# Designing a minibinder for an alphaproteobacterial head decoration protein

The target is a head decoration protein from Alphaproteobacteria.

Target sequence: MANITPPYVDPGRAAFEELDTYLQNHLLAGSHPELAPAYSFPIPLNANYAQFTVLGLNATGELVPAVTGSTDPDDDVQAIGVLAHAVSRGGAGSPAVNGQVFYSGCFNQDALVWDASFSTDALKQAAFRGAPTPTTIIVAKRA

Starting binder sequence: HHYYFDYYDNYYTLRIYIDYYDDDYYVLDLYGFNDDNGYLNVFILYYDKDGTDDHNKTYKIKLSDDDYDYDYIKDLLIKLAFYFYYYHIKQ

Here is the predicted structure of the unmutated complex.
């Protein structure tokens, strides 16, 4: 590759939509655990999740925001992954939609999207400590 | 052996290792999927082995029915990875 020229995608056949979210020194907080390919899970009707939302699974195996410290502990949702792409699904009658989550990585706390129940650094950094296999995620504050 | 490309369960992954010297290297990862609205959603992440220097960006690519060929999408994603690298990493 002696001459690196940008590949100009044919605009008339495949048109880009940039989500203008170029970020530097933002997502990662370390090298271990290694970032791993995402897993796919369904999202519920009316879901609208931003990229890098911290998610867990509801009782039917759908992606929902992780939640901690609920008055009723059964309302908590254990974090199992970090959403790779922003994703949404419409209301009743809408086609099934899946979300893709990273299940391994060392993530910068400040890059992730958290439910309001994660109100402290300590709660965020502990969010994945109860996650079942195969999740291997560490959350740290980037220096 | 410049890249690894895989497609499984509507999820594309591409990994390219760059500047592989003396245990120092960068990784260029691309993750993509087809949504229900005719868009190929792509997340690109470029980072060093220590996770101290990382860059990321998201793209959506509108596909037509004729574009859902595996070899076409693979070529498109490789080209997009180089486009990202040129504009945001090499400049």
């Amino acid at each position: 590759m002696a001459n690196i020229t940008p590949p100009y995608v044919d605009p008339g056949r495949a048109a880009f939509e940039e989500l203008d979210t170029y970020l530097q020194n933002h997502l990662l907080a370390g090298s271990h655990p290694e970032l791993a390919p995402a897993y796919s899970f369904p999202i519920p009707l009316n879901a609208n999740y931003a990229q890098f939302t911290v998610l867990g699974l509801n009782a039917t195996g759908e992606l929902v925001p992780a939640v901690t410290g609920s008055t009723d502990p059964d309302d908590d949702v254990q974090a199992i992954g970090v959403l790779a792409h922003a994703v949404s699904r419409g209301g009743a009658g809408s086609p099934a939609v899946n979300g893709q989550v990273f299940y391994s990585g060392c993530f910068n706390q400040d890059a992730l999207v958290w439910d309001a129940s994660f109100s402290t650094d300590a709660l965020k950094q502990a969010a994945f400590r109860g996650a079942p296999t195969p999740t291997t995620i560490i959350v740290a504050k980037r220096a | 052996h410049h890249y690894y490309f895989d497609y499984y369960d509507n999820y594309y992954t591409l990994r390219i290792y760059i500047d592989y010297y003396d245990d120092d290297y960068y990784v260029l990862d691309l993750y993509g999927f087809n949504d229900d609205n005719g868009y190929l959603n792509v997340f690109i992440l470029y980072y060093d082995k220590d996770g101290t220097d990382d860059h990321n960006k998201t793209y959506k690519i509108k596909l037509s029915d004729d574009d859902y060929d595996y070899d076409y999408i693979k070529d498109l994603l490789i080209k997009l990875a180089f486009y990202f690298y040129y504009y945001h990493i090499k400049q």

All structures and binding effects here are model predictions, and experiments might show something different.

## The sheet and the helix

Provided the binder carries phenylalanine 33 to tyrosine and tyrosine 47 to phenylalanine, its predicted hold on the target loosens. Phe47 still rests on target Leu28, but Tyr33 gives up target His85 and keeps only Gln100. Farther away, packing and a salt bridge with target Glu18 disappear. The starting design remains the current lead.

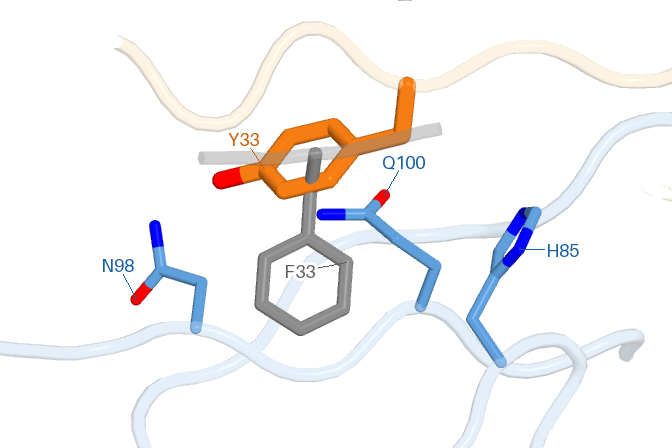
Phenylalanine 33 to tyrosine near target His85, Asn98 and Gln100, with the old side chain gray, the new one orange and the target blue. These views use one predicted model apiece and draw its polar contacts as dashes; only those that persist from model to model count as bonds in the text.

The candidate with isoleucine 44 to phenylalanine, lysine 62 to leucine and phenylalanine 82 to tyrosine is predicted to bind about as tightly as the current lead. Position 44 makes no lasting target contact either way. Leu62 loses a backbone hydrogen bond to target Ala15, while the helix's Tyr82 trades target Met1 and Pro7 for Ile4. The edits are dropped.

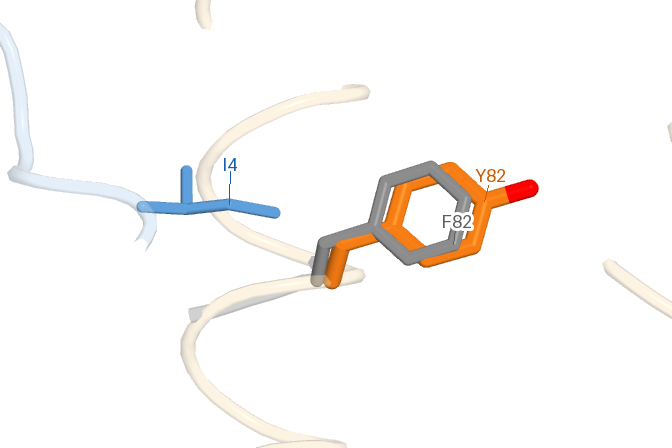
Phenylalanine 82 to tyrosine beside target Ile4, with the old binder laid onto the new pose.

For valine 42 to aspartate with aspartate 66 to lysine, the predicted verdict is strongly unfavorable, and no reliable complex emerges. Val42 only grazed target His85 and Asp66 had no stable contact, so the interface explains little. Aspartate suits strands poorly and may disturb the binder's fold.

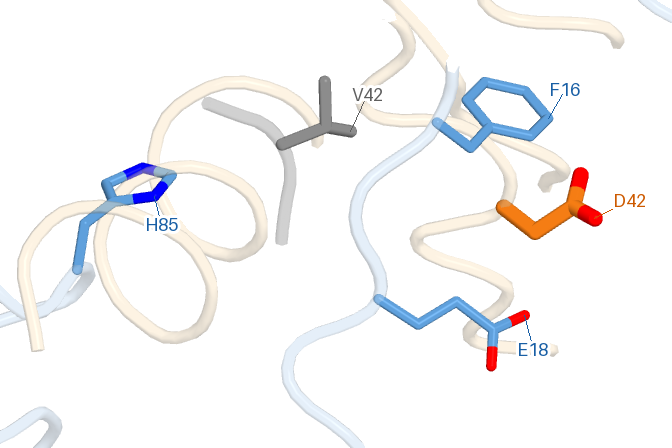
Valine 42 to aspartate, laid onto the earlier design's pose, with target Phe16, Glu18 and His85.

## The sheet face around target Leu27 and His85

With arginine 15 to asparagine and leucine 45 to phenylalanine, the modelled grip loosens sharply, leaving the binder's placement uncertain. Arg15 had formed a salt bridge with target Glu34 and a hydrogen bond to Leu35's backbone, while Leu45 lay against target Leu27. Asparagine is short and uncharged, and phenylalanine is bulky, so either could be responsible.

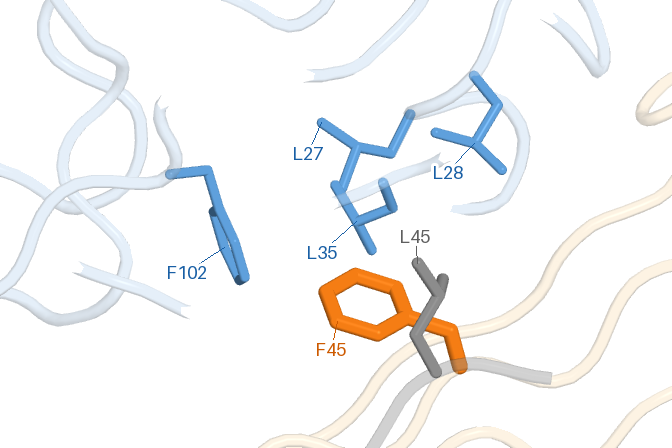
Leucine 45 to phenylalanine among target Leu27, Leu28, Leu35 and Phe102.

The candidate carrying aspartate 9 to glutamate and leucine 45 to proline is expected to bind far less tightly, again without a trustworthy pose. Asp9 merely brushed target Ser40. Proline is the likelier cause, since it removes the leucine that met target Leu27 and lacks the backbone NH used in strand pairing.

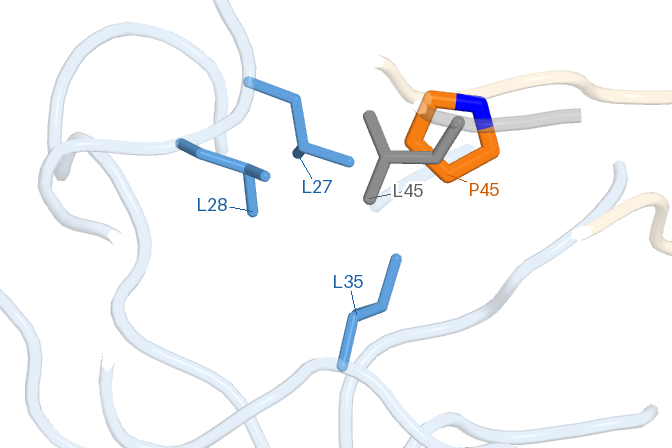
Leucine 45 to proline near target Leu27, Leu28 and Leu35.

Looking at aspartate 9 to glutamate, phenylalanine 33 to tyrosine and glycine 51 to alanine, the computed verdict is neutral. Ala51 adds packing on target Leu28, Gly30 and Ser31, but neighboring Asp50 loses its backbone bond to Ser31. Tyr33 meets target Asn98 and Gln100. Glu9 sits free and is tolerated here, strengthening the case against Pro45. The current lead stays.

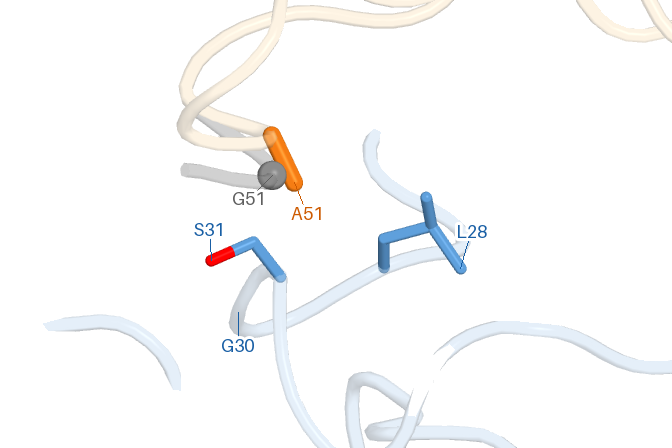
Glycine 51 to alanine beside target Leu28, Gly30 and Ser31.

Given phenylalanine 33 to leucine and phenylalanine 43 to tyrosine, predicted binding holds steady. Leu33 still covers target His85 and Gln100, suggesting that a ring is optional there. Tyr43 keeps target Leu27, Gln51, Phe52 and Phe102 and adds His85, while binder Thr58 loses its hydrogen bond to Gln51. Neither edit is kept.

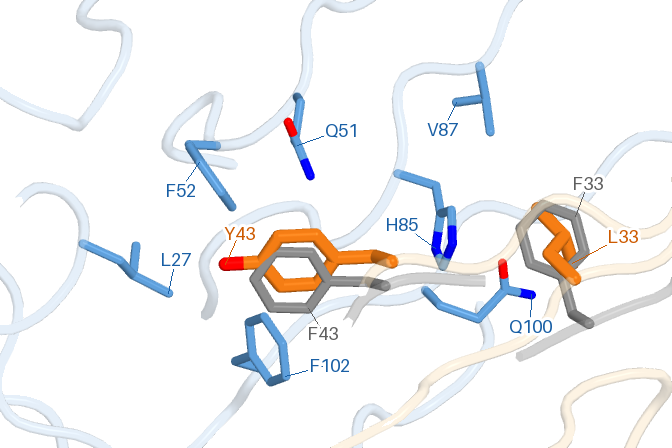
Phenylalanine 43 to tyrosine and phenylalanine 33 to leucine, with target Leu27, Gln51, Phe52, His85, Val87, Gln100 and Phe102.

The candidate with tyrosine 11 to phenylalanine and tyrosine 59 to asparagine is predicted to bind less tightly. Phe11 still lies against target Ala38 and Gln100, but has no hydroxyl to bond with His85. Asn59 gains a hydrogen bond to target Glu18, apparently too little to compensate. Packing on target Leu27 and Phe102 also thins.

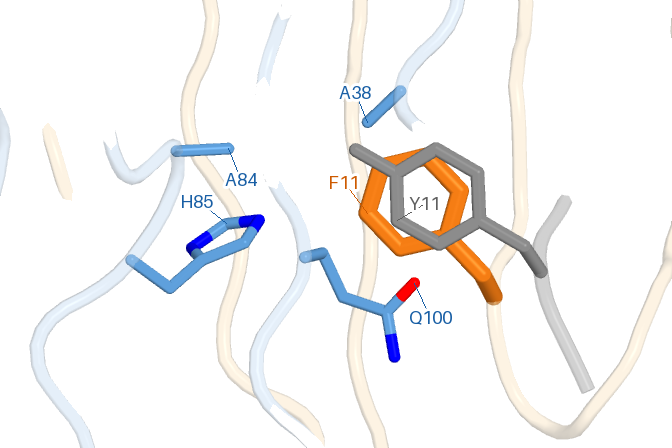
Tyrosine 11 to phenylalanine among target Ala38, Ala84, His85 and Gln100.

## The edge strand and the patch at target Phe52

For phenylalanine 43 to histidine, aspartate 54 to histidine and lysine 60 to isoleucine, the predicted verdict is neutral, although the binder shifts position. His43 leaves the patch around target Phe52 for His85. His54 loses the aspartate's hydrogen bonds to target Asn25, His26 and Leu27 and its salt bridge with Arg142, and Ile60 no longer pairs with target Glu17. New contacts at target Pro37 and Asn98 hardly explain why so much loss is tolerated. The current lead stands.

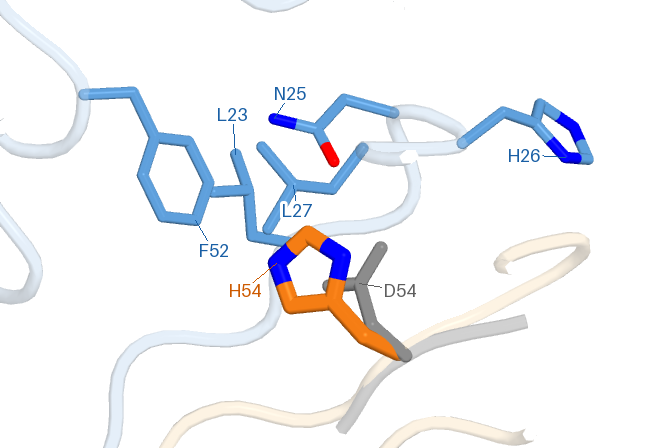
Aspartate 54 to histidine, with the old binder laid onto the new pose, near target Leu23, Asn25, His26, Leu27 and Phe52.

With phenylalanine 43 to histidine, threonine 52 to glutamine and lysine 57 to tyrosine, the expected hold loosens. The more polar His43 keeps target Phe52 and Phe102 but loses Leu27 and Gln51. Gln52 still bonds to target Arg142, and Tyr57 exchanges a salt bridge with target Glu18 for packing on Tyr22. No single edit can be blamed.

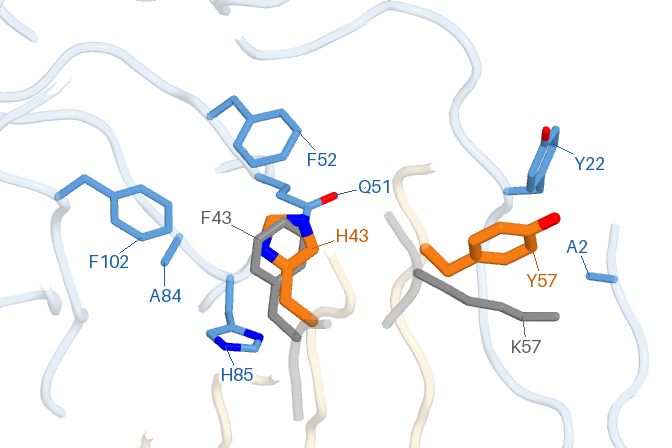
Phenylalanine 43 to histidine and lysine 57 to tyrosine, with target Ala2, Tyr22, Gln51, Phe52, Ala84, His85 and Phe102.

The candidate carrying phenylalanine 43 to leucine and lysine 60 to glycine is predicted to bind more tightly, and it becomes the current lead. Leu43 retains target Phe52 and Phe102. Gly60 gives up packing on target Leu19 but keeps its backbone bond to Glu17. The smaller side chains may let the surfaces settle together, as binder Asn41 and Asp53 gain hydrogen bonds to target His85 and Gln24, respectively.

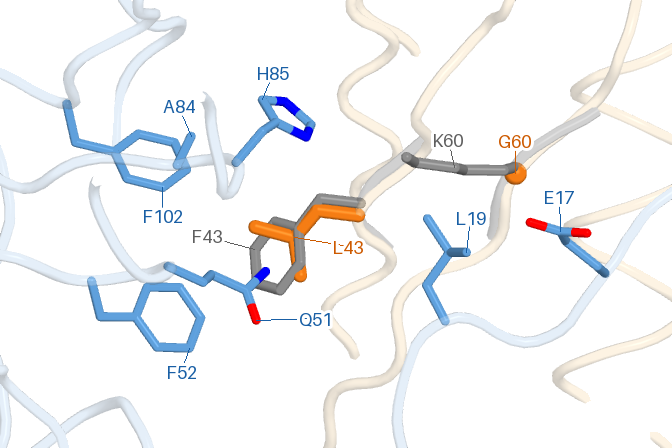
Phenylalanine 43 to leucine and lysine 60 to glycine, with target Glu17, Leu19, Gln51, Phe52, Ala84, His85 and Phe102.

## Across the sheet and back to the helix

Looking at tyrosine 11 to tryptophan, aspartate 29 to phenylalanine and lysine 49 to glutamate, the modelled verdict is unfavorable. Trp11 only skims target Ala38, losing Gln100 and the hydrogen bond to His85. Phe29 gains packing on target Leu35, Glu49 has no lasting contact, and the newly won bonds from Asn41 and Asp53 vanish. Both replacements for Tyr11 have now accompanied a setback, suggesting that its size and hydroxyl suit this spot.

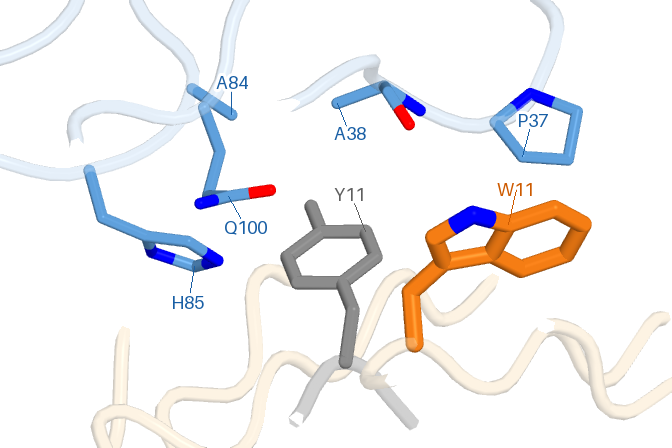
Tyrosine 11 to tryptophan near target Pro37, Ala38, Ala84, His85 and Gln100.

Provided leucine 43 to phenylalanine, phenylalanine 82 to methionine and tyrosine 86 to phenylalanine are present, predicted binding is about unchanged. Phe43 recovers target Leu27 and Gln51, while Met82 lets go of target Pro7 and Phe86 keeps only packing on Ile4. This hints that Gly60 mattered in the earlier gain, though the helix edits cloud the comparison. The current lead keeps Leu43.

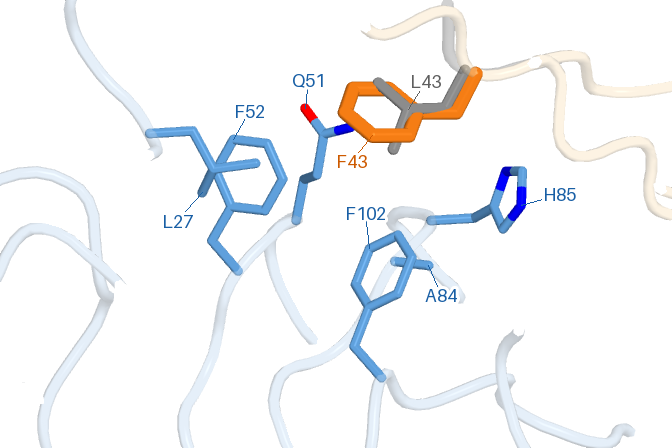
Leucine 43 to phenylalanine among target Leu27, Gln51, Phe52, Ala84, His85 and Phe102.

The candidate with lysine 49 to glutamine, lysine 62 to glutamate and lysine 79 to arginine is expected to match the current lead in binding. All the replaced lysines were at the fringe of the interface. Gln49's backbone bonds to target Ser31, Glu62 sits free, and Arg79 approaches the like-charged target Arg13. These edits are set aside.

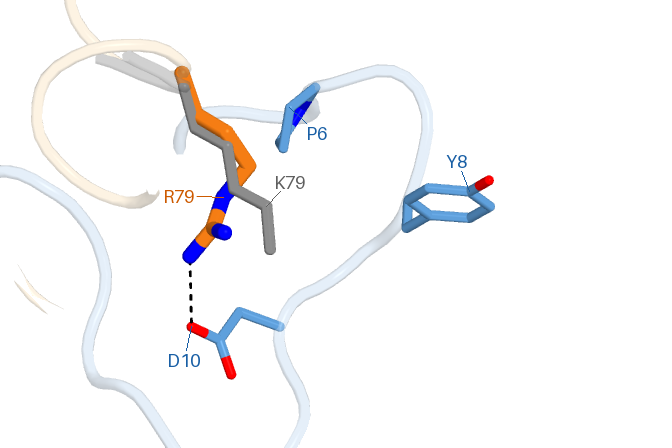
Lysine 79 to arginine near target Pro6, Tyr8 and Asp10.

## Around target Tyr22 and Leu27

For aspartate 6 to glutamate, aspartate 36 to asparagine and lysine 57 to leucine, the predicted verdict is favorable, and all are carried into the current lead. Positions 6 and 36 make no steady target contact, making Leu57 the likeliest contributor. It loses the salt bridge to target Glu18 but nestles along Glu18, Asp20, Thr21 and Tyr22, while binder His88 picks up a hydrogen bond to Glu18. Shape probably matters, since the candidate with Tyr57 fared worse.

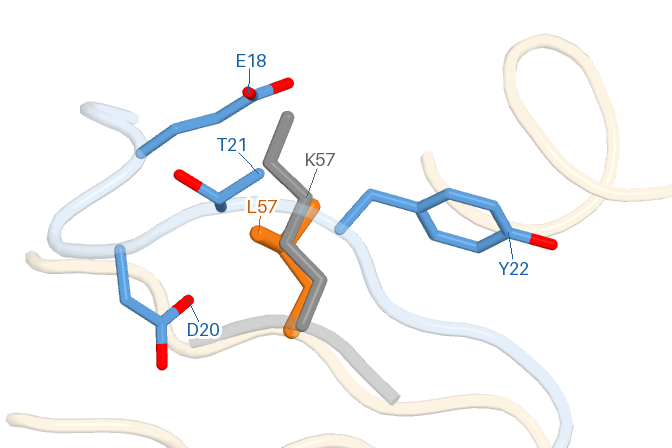
Lysine 57 to leucine against target Glu18, Asp20, Thr21 and Tyr22.

With leucine 45 to phenylalanine and histidine 88 to phenylalanine, the computed hold loosens greatly. Phe45 reaches beyond target Leu27 to Leu35, Phe52 and Phe102, yet binder Asp53 and Asp54 lose hydrogen bonds to target Gln24 and Asn25. The larger ring may wedge the edge strand away. Phe88 keeps target Tyr22 but cannot hydrogen-bond to Glu18, so it may share the blame.

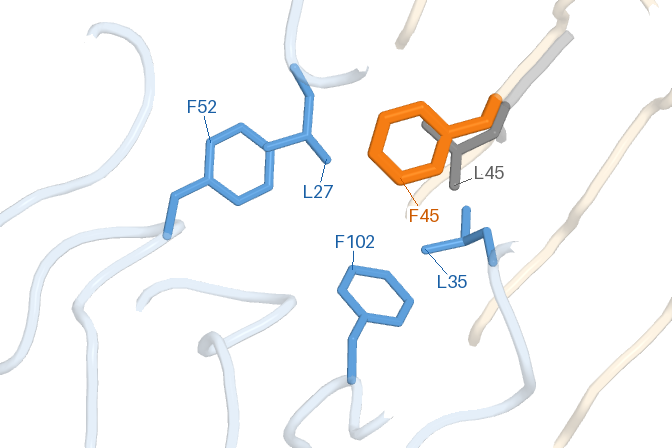
Leucine 45 to phenylalanine among target Leu27, Leu35, Phe52 and Phe102.

## The whole interface

The best design carries Glu6, Asn36, Leu43, Leu57 and Gly60. It is predicted to bind far better than the start, with a confidently modelled interface.

Final binder sequence: HHYYFEYYDNYYTLRIYIDYYDDDYYVLDLYGFNDNNGYLNVLILYYDKDGTDDHNLTYGIKLSDDDYDYDYIKDLLIKLAFYFYYYHIKQ

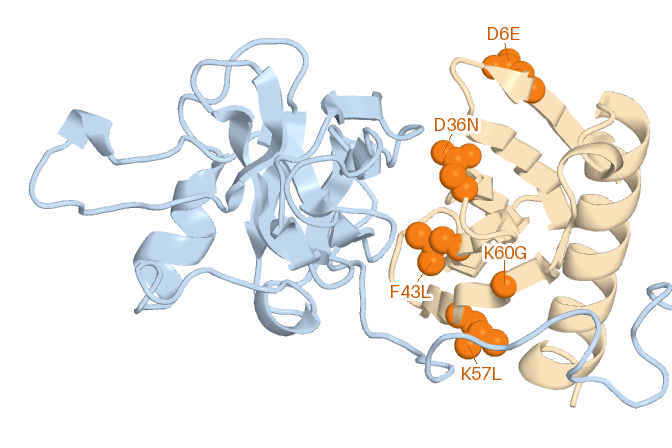
The final complex, with the target pale blue, the binder pale orange and side chains that differ from the start as orange spheres.

The predictions favor a binder whose edge strand, from Asp54 to Gly60, pairs backbone to backbone with the target between Glu17 and Asn25. Leucine at 57 and glycine at 60 suit this strand, though neither was tested alone. Asp54 bonds to the adjoining target loop and Arg142, although a shifted pose managed without it.

On the binder's sheet, they favor tyrosine at 11 for target His85, leucine or phenylalanine at 43 for target Phe52 and Phe102, and leucine at 45 for target Leu27. Arg15 supplies a positive charge for target Glu34. On the helix, Leu76, Leu80 and Tyr83 cover target Phe16, while His88 meets target Glu18 and Tyr22.

The predictions argue against phenylalanine or proline at 45, replacing Tyr11 and, less certainly, aspartate at 42 or losing Arg15. Overall, they favor side chains that fit while preserving the surrounding hydrogen bonds over those that simply touch more of the target.